# Minibinder variants against a Proteinivoraceae helix-turn-helix protein

The target was a helix-turn-helix protein from Proteinivoraceae, or possibly one domain of it.

Target sequence: MKRLRELRKEKKINQLKLAMDLNITQASISKYEMGKREPSLEVLEKLSDYFGVSTDYLIGKTNVRKNLDVKSLKEDEINLVIKYQQLTDKEKEMVQNYIDFLKENRKKKS

Starting binder sequence: SKKQLKRVRKYKPIEKELYKKMGYSPELQEILEAIERLEKTLEGGEEEDEEDMEENLDWIRELLRELQRKARQ

All structures and effects on binding below were computed rather than measured, and reflect how a structure prediction model judged each interface.

## 1. L38->M/E55->R

Predicted binding by the L38->M/E55->R variant fell far behind that of the starting design, which remained the template. Binder L38, in helix 2, had rested against target L16, while E55, in helix 3, had formed salt bridges with target R8 and K9. The variant could not be placed reliably. Arginine facing those basic residues probably turned attraction into repulsion, though methionine may also have contributed.

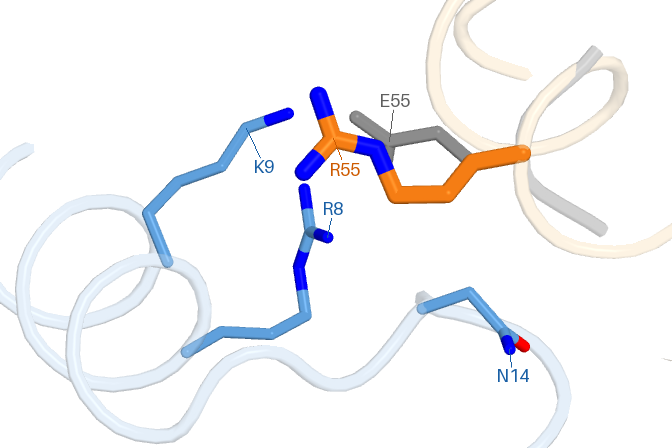
E55->R laid onto the earlier design's pose near target R8, K9 and N14, with the old side chain gray, the new one orange and target residues blue. Throughout, dashed lines are the polar contacts of just the one model drawn; the text follows the consensus of the predictions, so the two can differ.

## 2. E47->P

The E47->P variant's modelled grip on the target was much looser than before. Binder E47, in the loop between helices 2 and 3, had only grazed target M34 and K36, yet proline left the binding mode uncertain. Such light contacts hardly explained the loss; proline may have restricted a backbone shape that the loop needed.

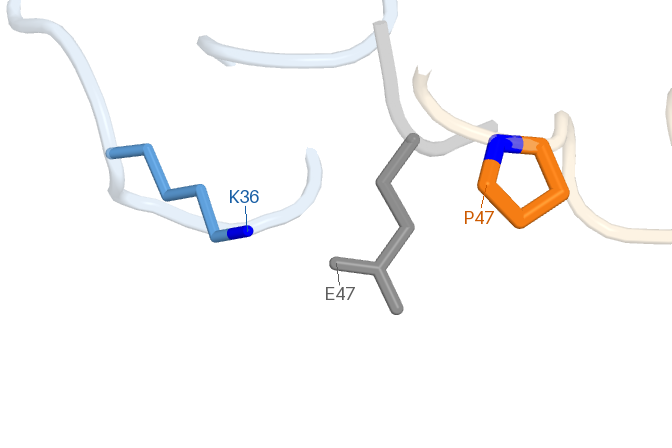
E47->P shown with target K36.

## 3. R37->D

With R37->D in place, the target was predicted to be engaged better, and this variant became the template. In binder helix 2, arginine had lain against target M20 and hydrogen bonded to N23 and the I24 backbone. Aspartate instead contacted target T25 and Q26 and hydrogen bonded to the Q26 backbone, a suitable partner for a short carboxylate.

Binder A34 also gained contact with target L16, binder L38 with target Q26, and binder D49 formed a salt bridge with target R5. The smaller side chain may have let the binder settle closer.

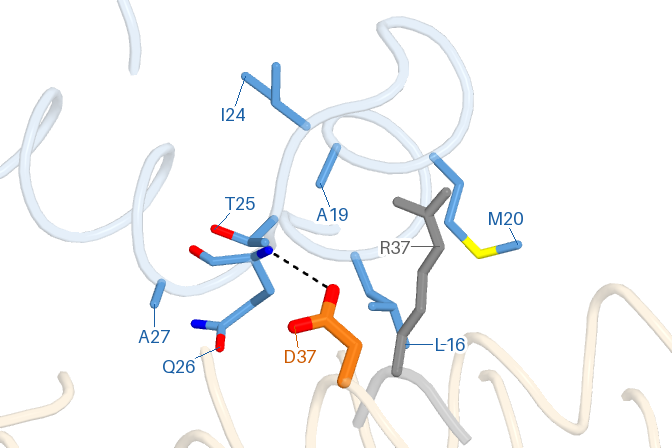
R37->D shown with target M20, I24, T25 and Q26.

## 4. M53->T

Computed affinity following M53->T dropped sharply relative to the template. Methionine, in binder helix 3, had merely brushed target Q26, and threonine made no lasting contact. The wider changes were in helix 2, where A34 lost target M20 and L38 lost target L16 and Q26. M53 may therefore have held the binder's helices in position, a job less suited to a short, beta-branched residue.

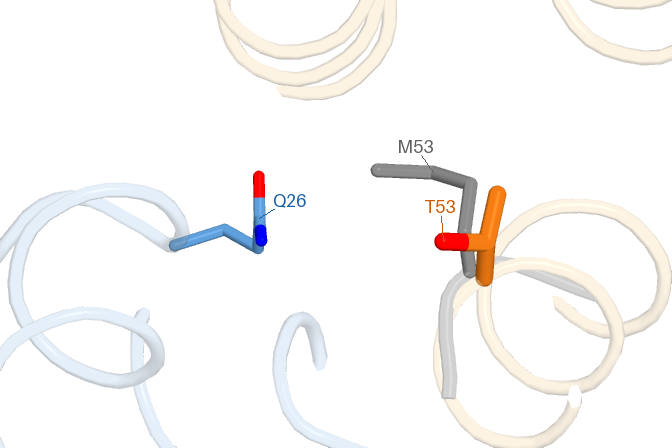
M53->T shown with target Q26.

## 5. N56->L

Binding by the N56->L variant was predicted to trail far behind the template's. From binder helix 3, asparagine had hydrogen bonded to the backbone of target Q15 and L16 and to the Q15 side chain, while also lying against L16. No dependable arrangement emerged with leucine. Although similar in size, it cannot hydrogen bond through its side chain and probably left those backbone groups without a partner.

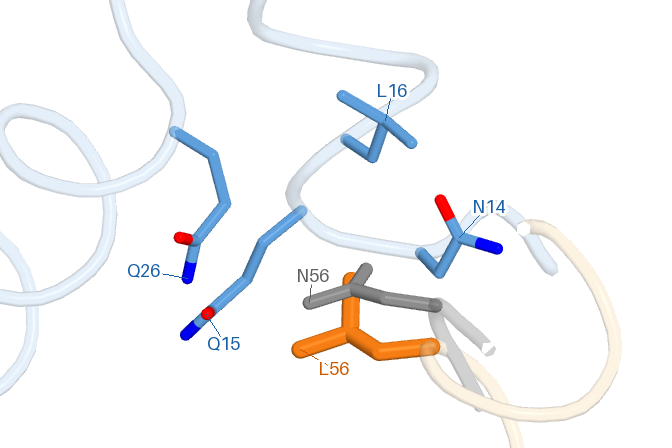
N56->L shown with target N14, Q15, L16 and Q26.

## 6. T41->V

The T41->V variant's predicted grip was about as tight as before, and the template was kept. Threonine, in binder helix 2, had hydrogen bonded to target Q26; valine only skimmed Q26 and A27. Binder A34 also lost target M20, and binder D37 lost target T25 and its bond to the Q26 backbone. The hydroxyl thus appeared dispensable, though the contacts did not reveal what offset these losses.

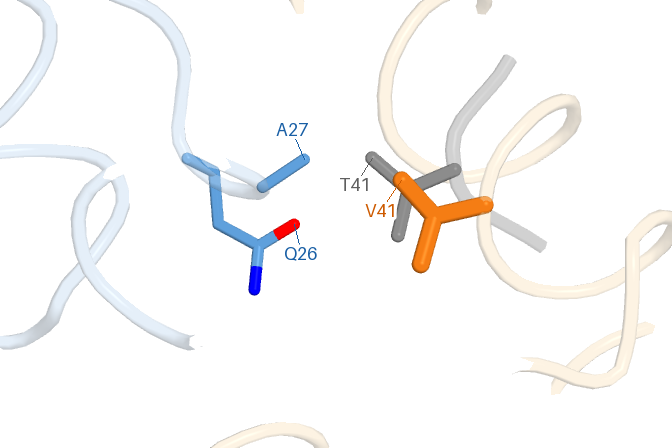
T41->V shown with target Q26 and A27.

## 7. E30->K/L38->A

With E30->K/L38->A in place, modelled engagement of the target was worse than with the template. In binder helix 2, lysine at 30 lay against target M20, which glutamate had scarcely reached. Alanine at 38, however, gave up leucine's packing on target L16 and Q26, keeping only a faint touch on L16, and binder A34 lost target L16 and M20. Thinner hydrophobic packing was a plausible cause, but the edits were not separated.

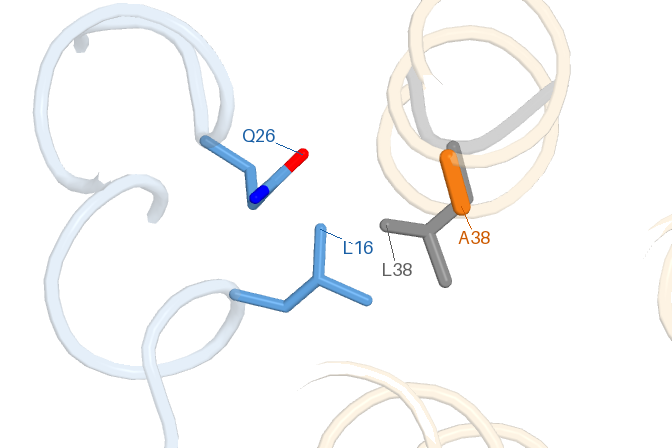
L38->A shown with target L16 and Q26.

## 8. D49->Q

Predicted affinity following D49->Q decreased greatly against the template. The binder's loop aspartate had formed a salt bridge with target R5, which neutral glutamine hardly contacted. Binder E46 also lost its salt bridge to target K31, and binder N56 its bond to the Q15 side chain.

New contacts, from binder E51 to target R5 and K9 and from binder T41 to target A27, did not compensate. The charge at 49 may have helped position the whole loop.

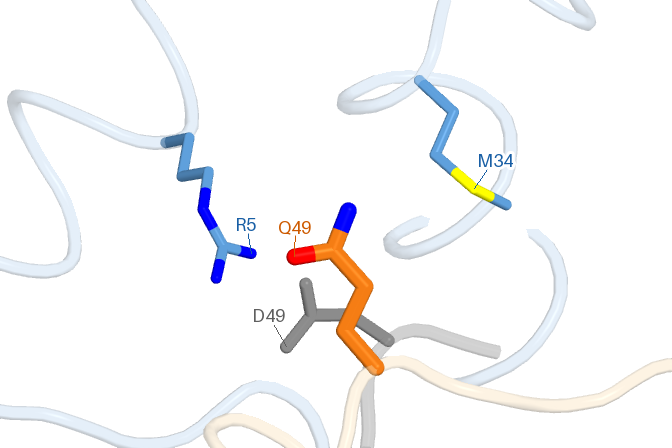
D49->Q shown with target R5 and M34.

## 9. W59->K

Computed binding by the W59->K variant was far weaker than the template's. The tryptophan in binder helix 3 had spread across target N14, L16, K17 and M20, and the lysine variant could not be docked with confidence. A narrow, flexible side chain was probably a poor substitute for that broad ring, and it brought positive charge near target K17.

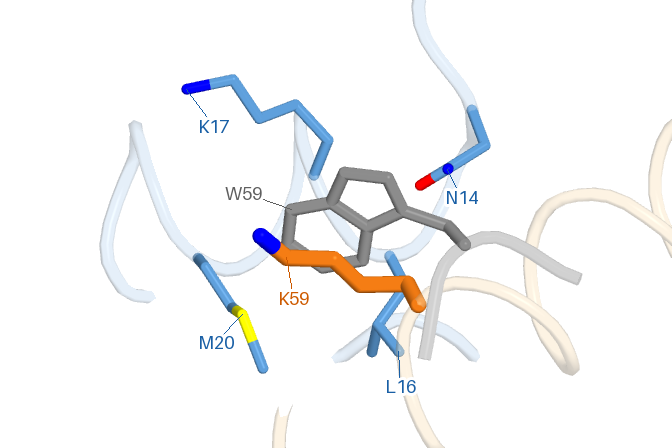
W59->K shown with target N14, L16, K17 and M20.

## 10. D37->E/N56->R

The D37->E/N56->R variant's grip was expected to be much looser than before. Binder D37 and N56 had both bonded to the target backbone, the former at Q26 and the latter at Q15 and L16. With both lengthened, the model found no convincing complex. Backbone partners offer little flexibility, so either replacement may have overshot its site.

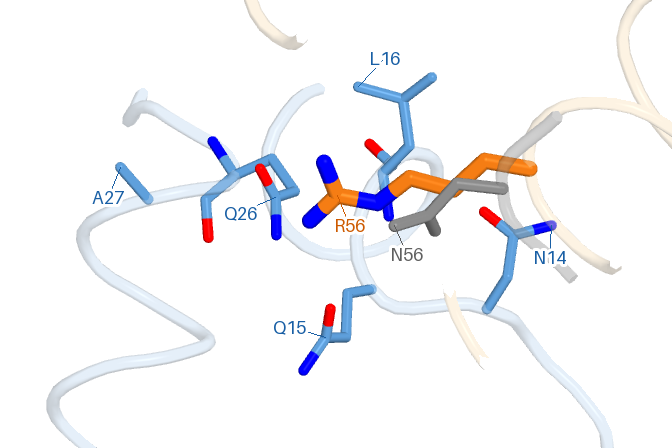
N56->R laid onto the earlier design's pose near target Q15, L16 and Q26.

## 11. L38->H/E48->R

With L38->H/E48->R in place, predicted engagement was far poorer than with the template. Binder L38 had sat against target L16 and Q26, and the loop's E48 had hydrogen bonded to target Q26 and S30. The variant's placement was unreliable. Histidine put a polar ring at a hydrophobic contact, and arginine added length and reversed a charge; either could have been responsible.

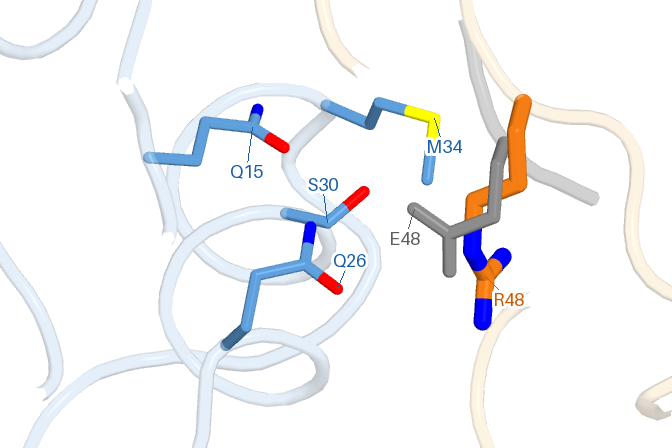
E48->R shown with target Q15, Q26, S30 and M34.

## 12. E48->M/N56->R

Modelled affinity following E48->M/N56->R fell steeply from the template's level, and no trustworthy binding mode was found. Methionine could not reproduce binder E48's hydrogen bonds to target Q26 and S30. Arginine was probably too long to replace binder N56 against the backbone of target Q15 and L16. Their separate effects remained unknown, though the result agreed with the other substitutions at 56.

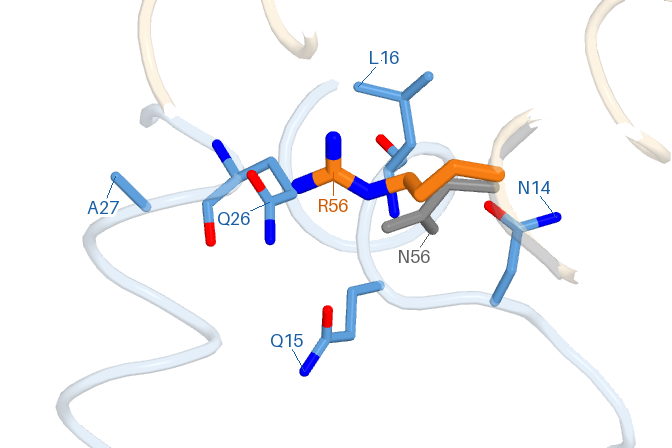
N56->R laid onto the earlier design's pose beside target N14, Q15, L16 and Q26.

## 13. L38->E

Binding by the L38->E variant was computed to lag far behind the template's. Leucine's packing against target L16 and Q26 gave way to a complex that the model could not settle. Burying a carboxylate beside L16 would cost it its water without supplying a countercharge. This single edit suggested that binder position 38 needed to be nonpolar.

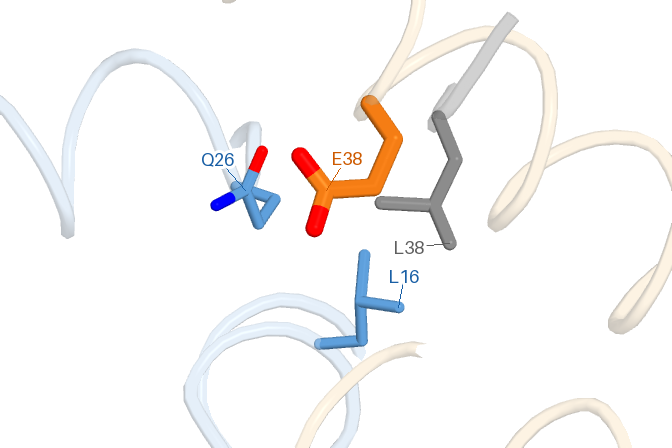
L38->E shown with target L16 and Q26.

## 14. E30->Y

The E30->Y variant's predicted grip was tighter than before, making it the new template, with D37 retained. Glutamate in binder helix 2 had made only glancing contact with target M20, whereas tyrosine packed against it. Aromatic rings pair well with methionine, and covering it probably extended the hydrophobic interface. The gain came despite binder N56 losing its bond to the target Q15 side chain.

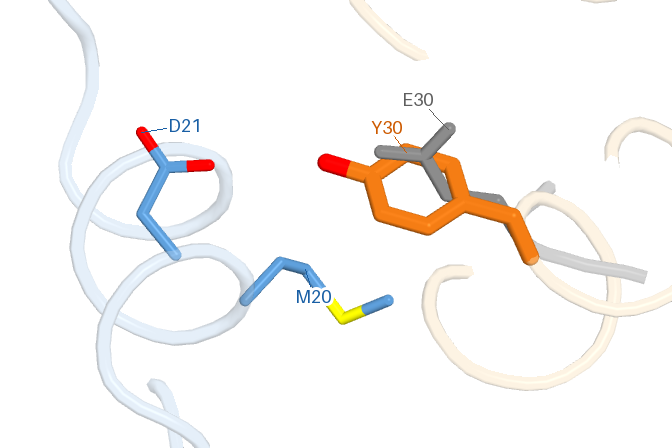
E30->Y shown with target M20 and D21.

## 15. D52->S

With D52->S in place, the target was predicted to be held less well than by the template. Aspartate, in binder helix 3, had formed salt bridges with target R5, R8 and K9 and both hydrogen bonded to and packed against Q15. Serine kept only the packing.

Binder E51 picked up target K9, and the like-charge approach to target E33 disappeared. Neither apparently made up for removing an acid from this basic cluster.

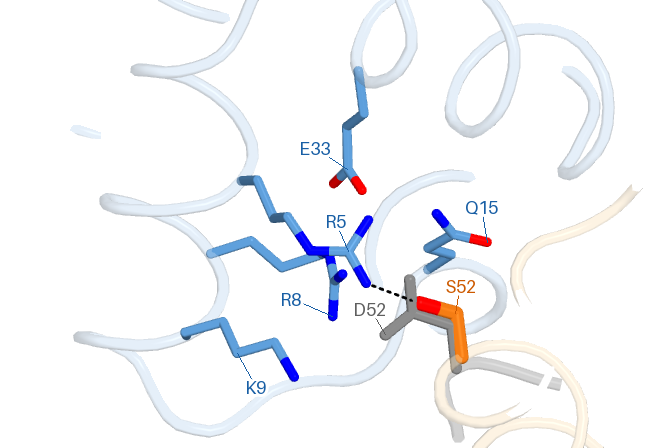
D52->S shown with target R5, R8, K9, Q15 and E33.

## 16. L38->K/E48->D

Expected affinity following L38->K/E48->D was far below the template's, with no well-defined docking. Lysine placed a charge where binder L38 had met target L16 and Q26, echoing the glutamate edit there. Aspartate kept binder E48's charge but may have been too short to reach target Q26 and S30. The pairing left each edit's share unresolved.

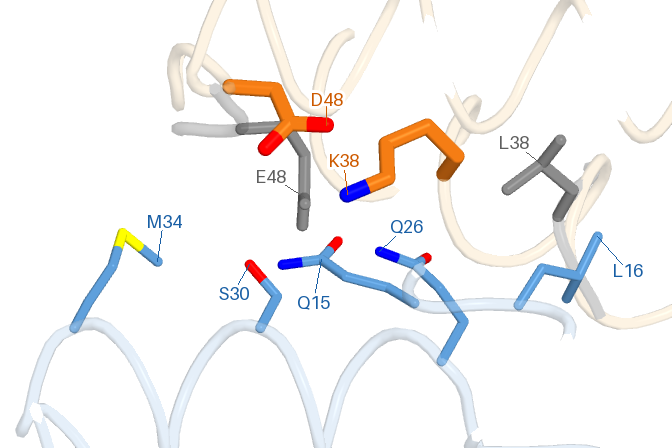
L38->K/E48->D shown with target L16, Q26 and S30.

## 17. D52->Y

Predicted binding by the D52->Y variant fell well short of the template's, a large loss. Like serine, tyrosine removed the charge that binder D52 had offered target R5, R8 and K9, but this time the complex could not be modelled confidently. The bulky ring probably also crowded the space around target Q15, which would explain why it fared worse than serine.

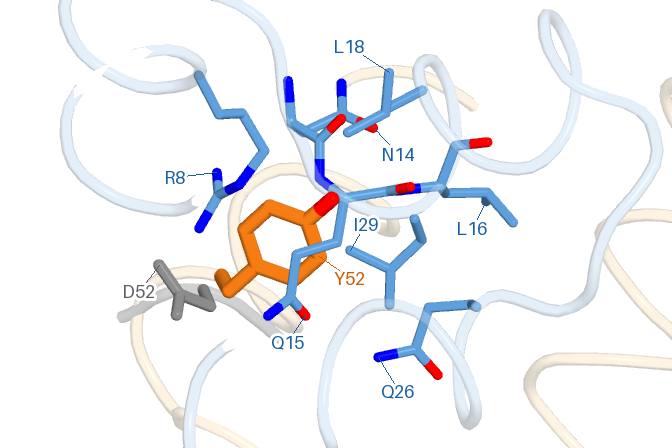
D52->Y laid onto the earlier design's pose near target R8, Q15, L16 and Q26.

## 18. P13->K/E48->Q

The P13->K/E48->Q variant's computed grip was firmer than before, and both edits joined D37 and Y30 in the template. Binder position 13, in helix 1, had no persistent target contact with either residue. Glutamine at 48 preserved glutamate's hydrogen bonds to target Q26 and S30, so these did not require a charge.

The unchanged contacts did not explain the gain. Replacing proline may have steadied helix 1, or a neutral amide may have been easier to bury, but neither edit was tested alone.

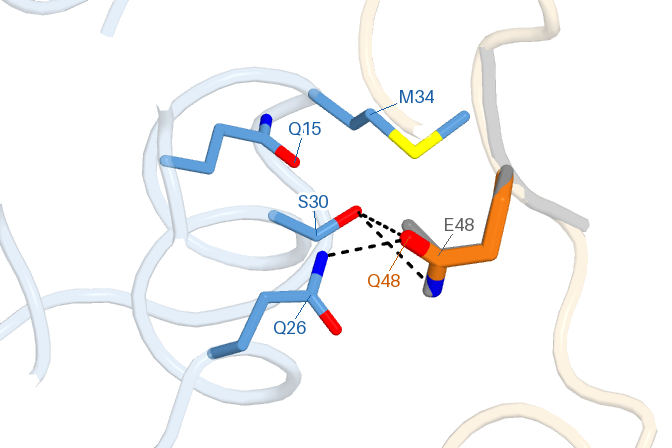
E48->Q shown with target Q15, Q26, S30 and M34.

## 19. L38->V

With L38->V in place, the target was predicted to be engaged about as well as by the template, which was kept. Valine still packed against target L16 but no longer against Q26, and binder D49 lost its salt bridge to target R5. A smaller hydrophobic residue apparently sufficed if it covered L16. The tolerated loss at R5 also suggested that the D49->Q result involved more than that bridge.

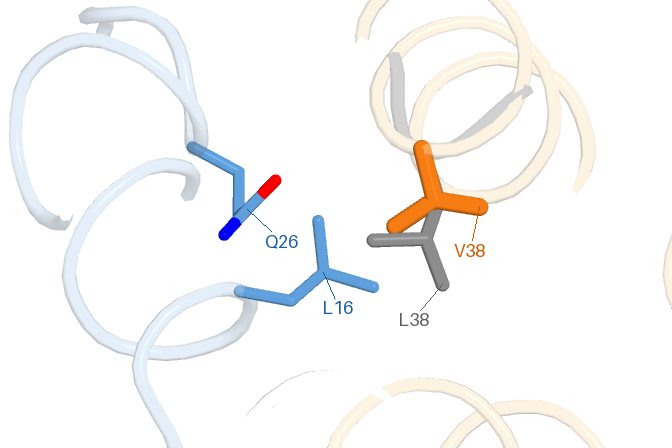
L38->V shown with target L16 and Q26.

## Final design and what the target wants

The best design carried P13->K/E30->Y/R37->D/E48->Q. Its interface was modelled with confidence, and its predicted binding was far better than the starting design's.

Final binder sequence: SKKQLKRVRKYKKIEKELYKKMGYSPELQYILEAIEDLEKTLEGGEEQDEEDMEENLDWIRELLRELQRKARQ

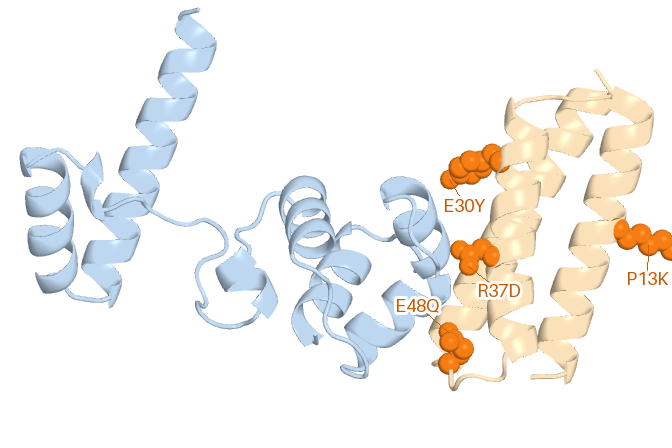
The whole final complex, with the target pale blue, the binder pale orange and side chains that differ from the start as orange spheres.

The predictions favored hydrophobic cover over target L16 and M20. On the binder, this meant a broad ring at W59, an aromatic residue at 30 and leucine or valine at 38, supported by A34 and I60.

Around that patch, they favored polar side chains of suitable reach: binder N56 for the backbone of target Q15 and L16, D37 for the Q26 backbone, and glutamine or glutamate at 48 for Q26 and S30. The hydroxyl of binder T41 was optional. The target's basic R5, R8 and K9 were best met by acids, with a compact aspartate at binder position 52, flanked by D49 and E55. The evidence for E55 came only from a paired edit.

The predictions disfavored charge at binder position 38, lysine at 59, neutral replacements at 49 or 52, and swapping N56 for a nonpolar or long side chain. They also argued against proline at 47 and threonine at 53, where residues with little direct target contact seemed to maintain the binder's shape.